Researcher: The target is a DUF7848 domain-containing protein from Streptomyces shenzhenensis: MTAVVRTAAYPALTSRITLDDLPVRRWVECANCIESQDIEHTTEAEAWAEEHHDAHPGHSRFRIVRQTGWRIDPSAEAICGATTLLPLTFIELEKRVVGVDWTGVVVTCDDEPHAGPNHCGPLVIDGQHKGTYHWTASAP

The starting binder is a nanobody, numbered sequentially along its chain: EVKLVESGGGLVQPGGSLRLSCAASGSIPIFDIMGWYRQTPGKQRDLVADIDSGGPIIYGDSVKGRFTISRDNTKNTVYLQMNSLKPEDTAVYYCYGFLFRKAEYWGQGTQVTVSS

Where do they meet?

Modeller: The binder's CDR loops cover a helical target surface including T89, F90, E92, L93 and R96, while binder I57 and Y59 form backbone hydrogen bonds with a target strand at H134 and T132. All structures and binding effects here, however plausible, are computed rather than measured.

Researcher: The first trial changes the binder's I to F at position 51, I to L at 58 and F to M at 100. I51 grazes target F90, I58 contacts F90, L123 and Y133, and F100 contacts L88, T89 and E92. Would it hold more firmly?

Modeller: No, less firmly, by prediction. No reliable pose emerges. Reshaping hydrophobic contacts may spoil the fit, but no substitution can be singled out.

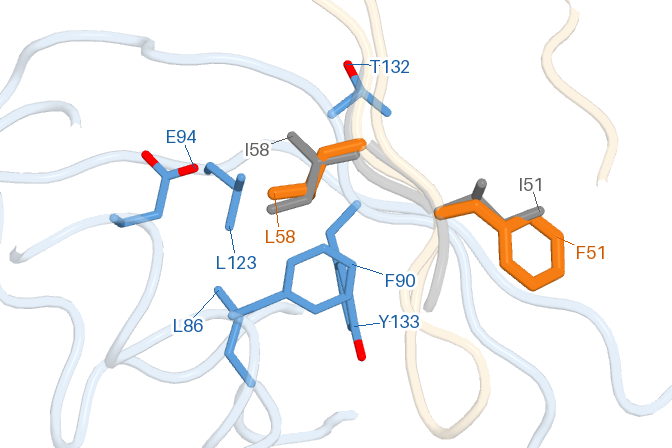
I to F at position 51 and I to L at 58, overlaid on the earlier pose near target F90, L123 and Y133 (old side chains gray, new orange, target blue). These views use one predicted model apiece and draw its polar contacts as dashes; the discussion ignores those that don't recur across predictions.

Researcher: Take E to H at position 104, where the glutamate skims target L93, R96 and V97. Does this variant retain less affinity than the running best?

Modeller: Yes, far less is predicted, and its placement is uncertain. Losing a negative charge near R96 might matter, but such light contacts explain little.

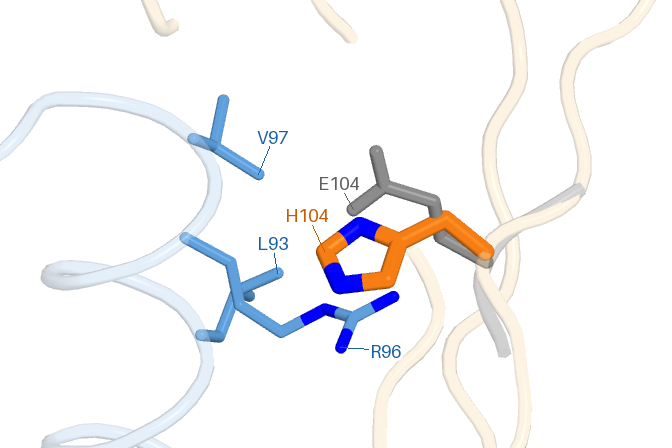
E to H at position 104, overlaid on the earlier pose near target L93, R96 and V97.

Researcher: Assume I to E at position 33, Y to L at 59 and Y to F at 96. I33 touches target T89, F90 and L93, Y59 lies along T132 and H134, and Y96 meets L93. Does binding drop?

Modeller: Yes, it is predicted to drop, with no dependable pose. A charge against hydrophobic F90 and L93 is a plausible cause, though untested alone.

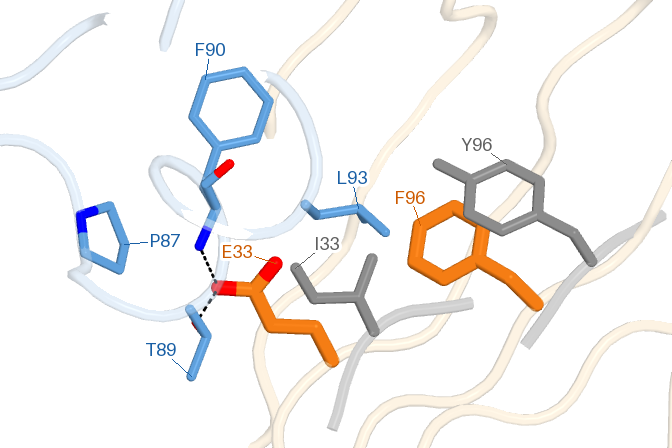
I to E at position 33 and Y to F at 96, near target T89, F90 and L93.

Researcher: Should F to L at position 98 bind worse? The ring rests on target E92, L93 and R96.

Modeller: No, it is expected to bind better and becomes the running best. Leucine only brushes R96, but binder Y37 gains a hydrogen bond to target E94 and contact with V98, while binder L47 reaches E94. Some contacts with target T89 and L123 disappear. The smaller residue may let the framework settle closer.

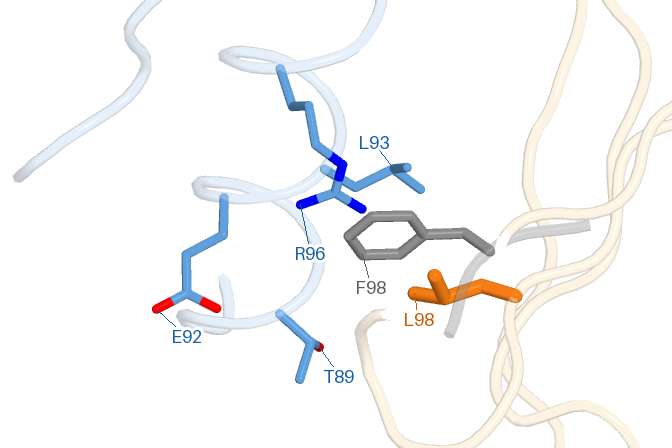
F to L at position 98, near target E92, L93 and R96.

Researcher: Would I to N at position 58, R to N at 101 and E to V at 104 tighten the hold? I58 touches target F90, W102 and Y133, while R101 and E104 form salt bridges with E92 and R96 respectively.

Modeller: No, the predicted hold is far weaker, with no trustworthy pose. A hydrophobic contact turns polar and both bridges become impossible, so the cause is unresolved.

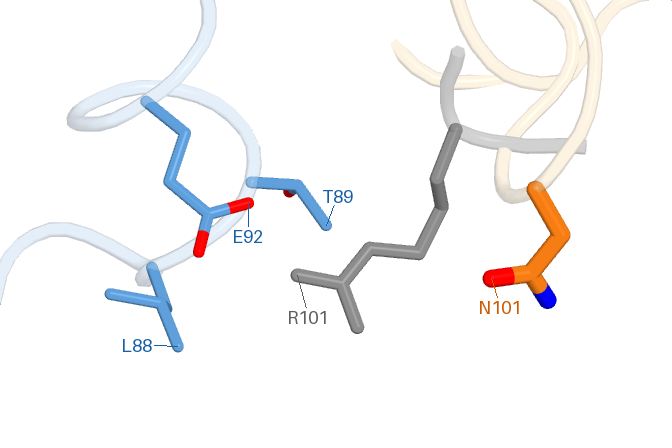
R to N at position 101, overlaid on the earlier pose near target L88, T89 and E92.

Researcher: Does Y to H at position 59 with E to D at 104 retain less affinity? Y59 adjoins target T132 and H134, and E104 pairs with R96.

Modeller: Yes, much less is predicted, and the pose is unsettled. Histidine may cover H134 less well, or the shorter aspartate may miss R96.

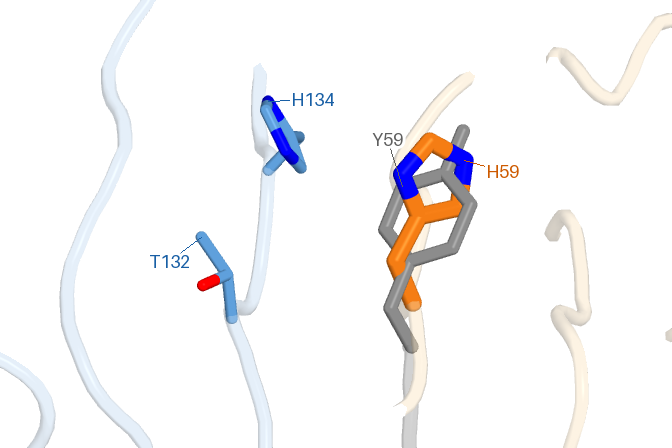
Y to H at position 59, near target T132 and H134.

Researcher: Assume P to G at position 56, where proline sits against target F90 and Y133. Does binding fall?

Modeller: No, it is predicted to rise, giving a new running best. Glycine only grazes F90, Y133 and H134. Its flexibility may help the neighbouring backbone align with the target strand.

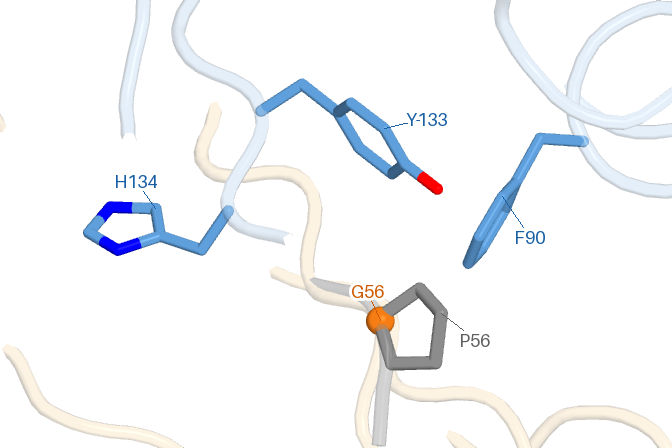
P to G at position 56, near target F90, Y133 and H134.

Researcher: Should D to P at position 52 bind worse? The aspartate leans on target F90.

Modeller: Yes, far worse in the prediction. Proline keeps no lasting target contact, and binder I58 loses target L86. The constrained backbone probably distorts CDR2.

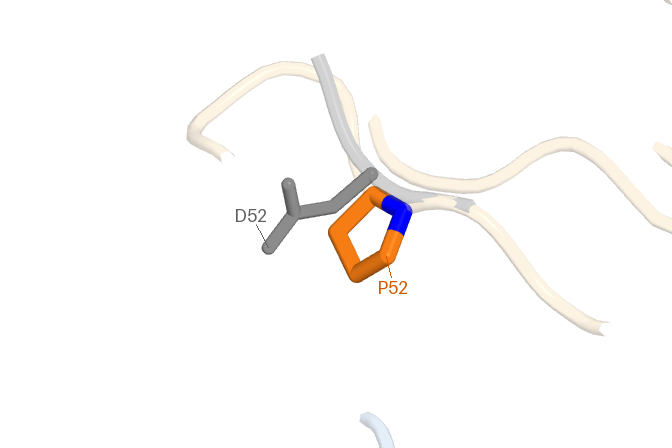
D to P at position 52, with the old binder overlaid on the new pose.

Researcher: With I to V at position 33, which touches target T89, F90 and L93, would the grip be firmer?

Modeller: No, the predicted grip is about the same, so isoleucine stays. Valine keeps F90 and L93, though it and binder R101 both lose T89. The hydrophobic contacts apparently suffice.

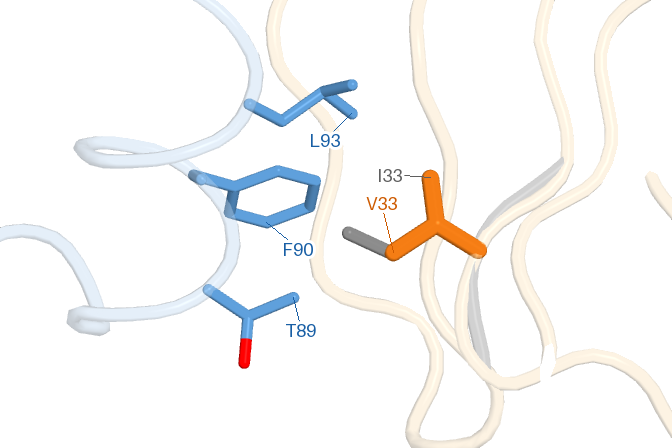
I to V at position 33, near target T89, F90 and L93.

Researcher: Consider P to S at position 29, G to P at 56 and R to G at 101. P29 has no regular target partner, G56 skims F90, Y133 and H134, and R101 touches T89 and salt-bridges E92. Is less affinity retained?

Modeller: Yes, far less is expected, without a convincing pose. Restoring proline undoes an earlier gain, and losing the arginine may add to the cost.

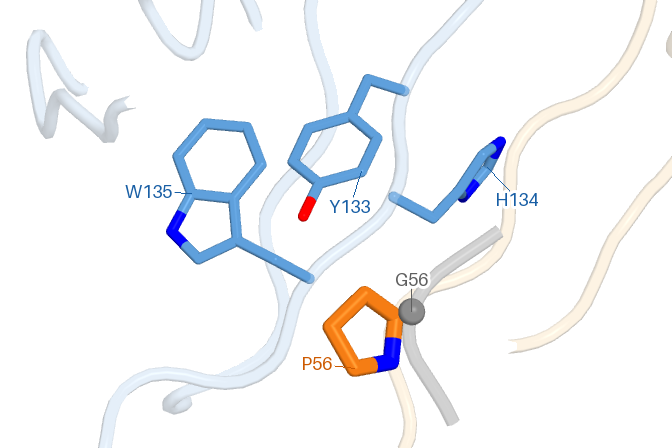
G to P at position 56, near target Y133, H134 and W135.

Researcher: Assume D to N at position 32 and E to V at 104. D32 lacks a persistent contact, while E104 rests on target R96 and forms a salt bridge. Does binding drop?

Modeller: No, it is predicted to rise, and both substitutions join the running best. N32 brushes target T89, and V104 still contacts R96. Binder D50, I58 and L98 gain target L93, L123 and T89 respectively, while I58 loses L86 and R101 loses T89. Neither substitution earns separate credit, but the bridge appears dispensable, so charge loss alone hardly explains the histidine result.

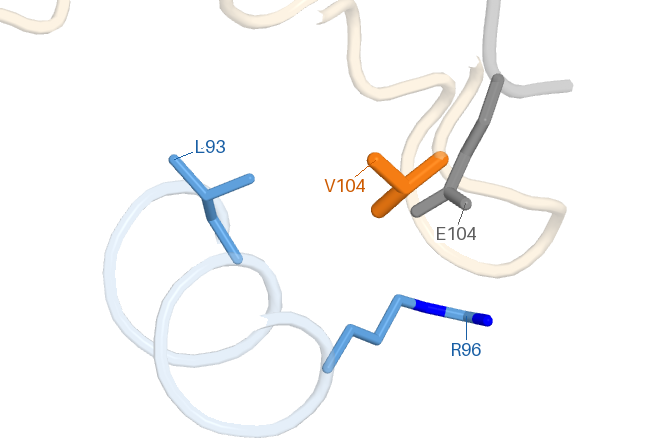
E to V at position 104, near target L93 and R96.

Researcher: Should D to F at position 52 with R to G at 101 bind worse? D52 meets target F90, and R101 has a backbone hydrogen bond with E92.

Modeller: Yes, far worse, as modelled. F52 still meets F90, but G101 loses steady contact. Binder V104 gains target L93, while D50 loses it and L98 loses E92. Glycine may loosen CDR3, though the bulky phenylalanine could also contribute.

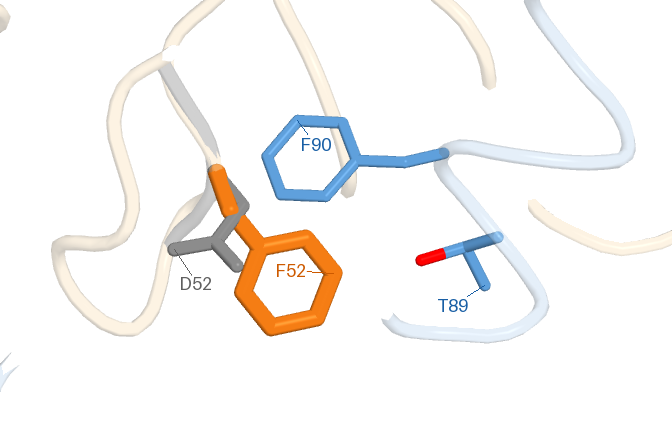
D to F at position 52, near target T89 and F90.

Researcher: Would L to V at position 98 hold more firmly? Leucine now contacts target T89, E92 and L93.

Modeller: No, much less firmly, by prediction. Valine just reaches L93, binder D50 loses L93, and binder W106 loses target V97. Valine is probably too short to span the helix surface.

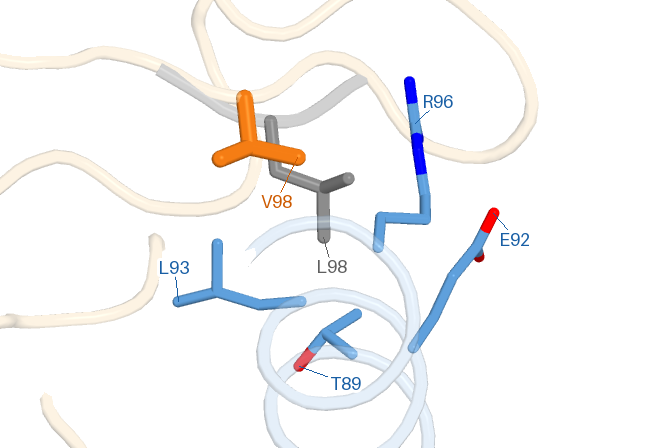
L to V at position 98, near target T89, E92 and L93.

Researcher: Does G to D at position 56, lightly touching target F90, Y133 and H134, retain less affinity?

Modeller: Yes, far less is predicted, with no clear pose. Like proline, aspartate adds bulk and restricts the backbone, and its charge may suit these aromatic neighbours poorly.

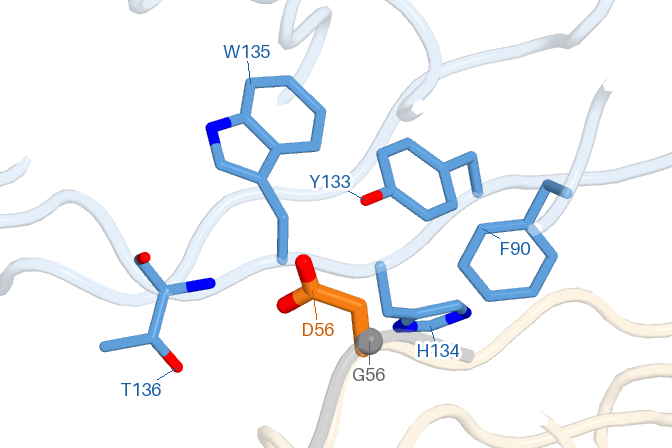
G to D at position 56, overlaid on the earlier pose near target F90, Y133 and H134.

Researcher: Assume N to D at position 32, Y to V at 96 and L to F at 98. N32 grazes target T89, Y96 touches L93, and L98 contacts T89, E92 and L93. Does binding fall?

Modeller: No, it is predicted to rise, and all three are kept. D32 still grazes T89, V96 only skims L93, and F98 adds R96. Binder Y37 and V104 gain contact with target E94 and L93 respectively, while D50 loses L93 and R101 loses its hydrogen bond. Shrinking position 96 may make room for the ring that earlier did worse than leucine, though nothing isolates this.

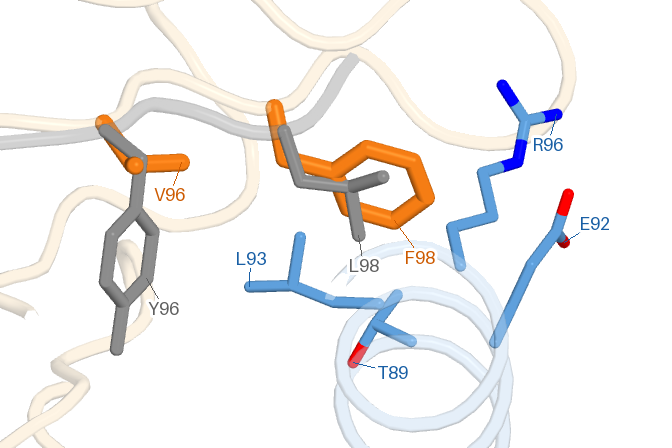
Y to V at position 96 and L to F at 98, near target E92, L93 and R96.

Researcher: Which design is best overall?

Modeller: This last one: EVKLVESGGGLVQPGGSLRLSCAASGSIPIFDIMGWYRQTPGKQRDLVADIDSGGGIIYGDSVKGRFTISRDNTKNTVYLQMNSLKPEDTAVYYCVGFLFRKAVYWGQGTQVTVSS

Its net substitutions are P to G at position 56, Y to V at 96 and E to V at 104. It is predicted to bind far better than the start, with a confidently modelled interface.

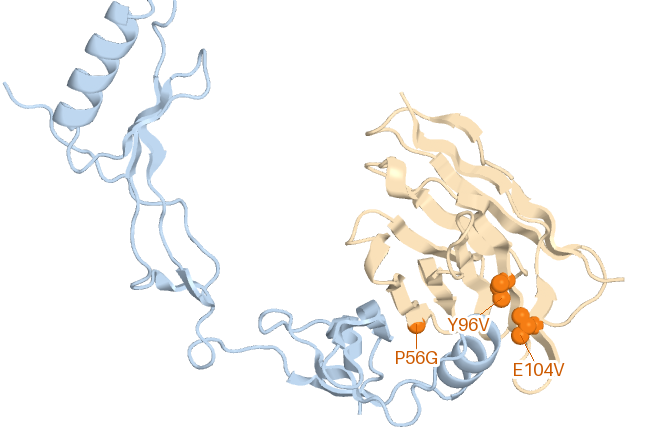
The final complex, with the target pale blue, the binder pale orange and side chains differing from the start as orange spheres.

Researcher: What does this target want from a binder?

Modeller: The predictions favor hydrophobic cover for its helical surface, from isoleucine or valine at binder position 33, I58, F100 and V104, with leucine at 98 or phenylalanine there alongside V96. Binder Y37 hydrogen-bonds to target E94 and W106 covers V97. Along the target strand, binder I57 and Y59 pair through their backbones, and D61 hydrogen-bonds to target H129 and G131.

They also favor glycine at binder position 56, and disfavor proline or aspartate there, proline at 52, valine at 98 and histidine at 104. Keeping R101 and avoiding polar residues at 33 and 58 looks prudent, although that evidence comes only from combined substitutions.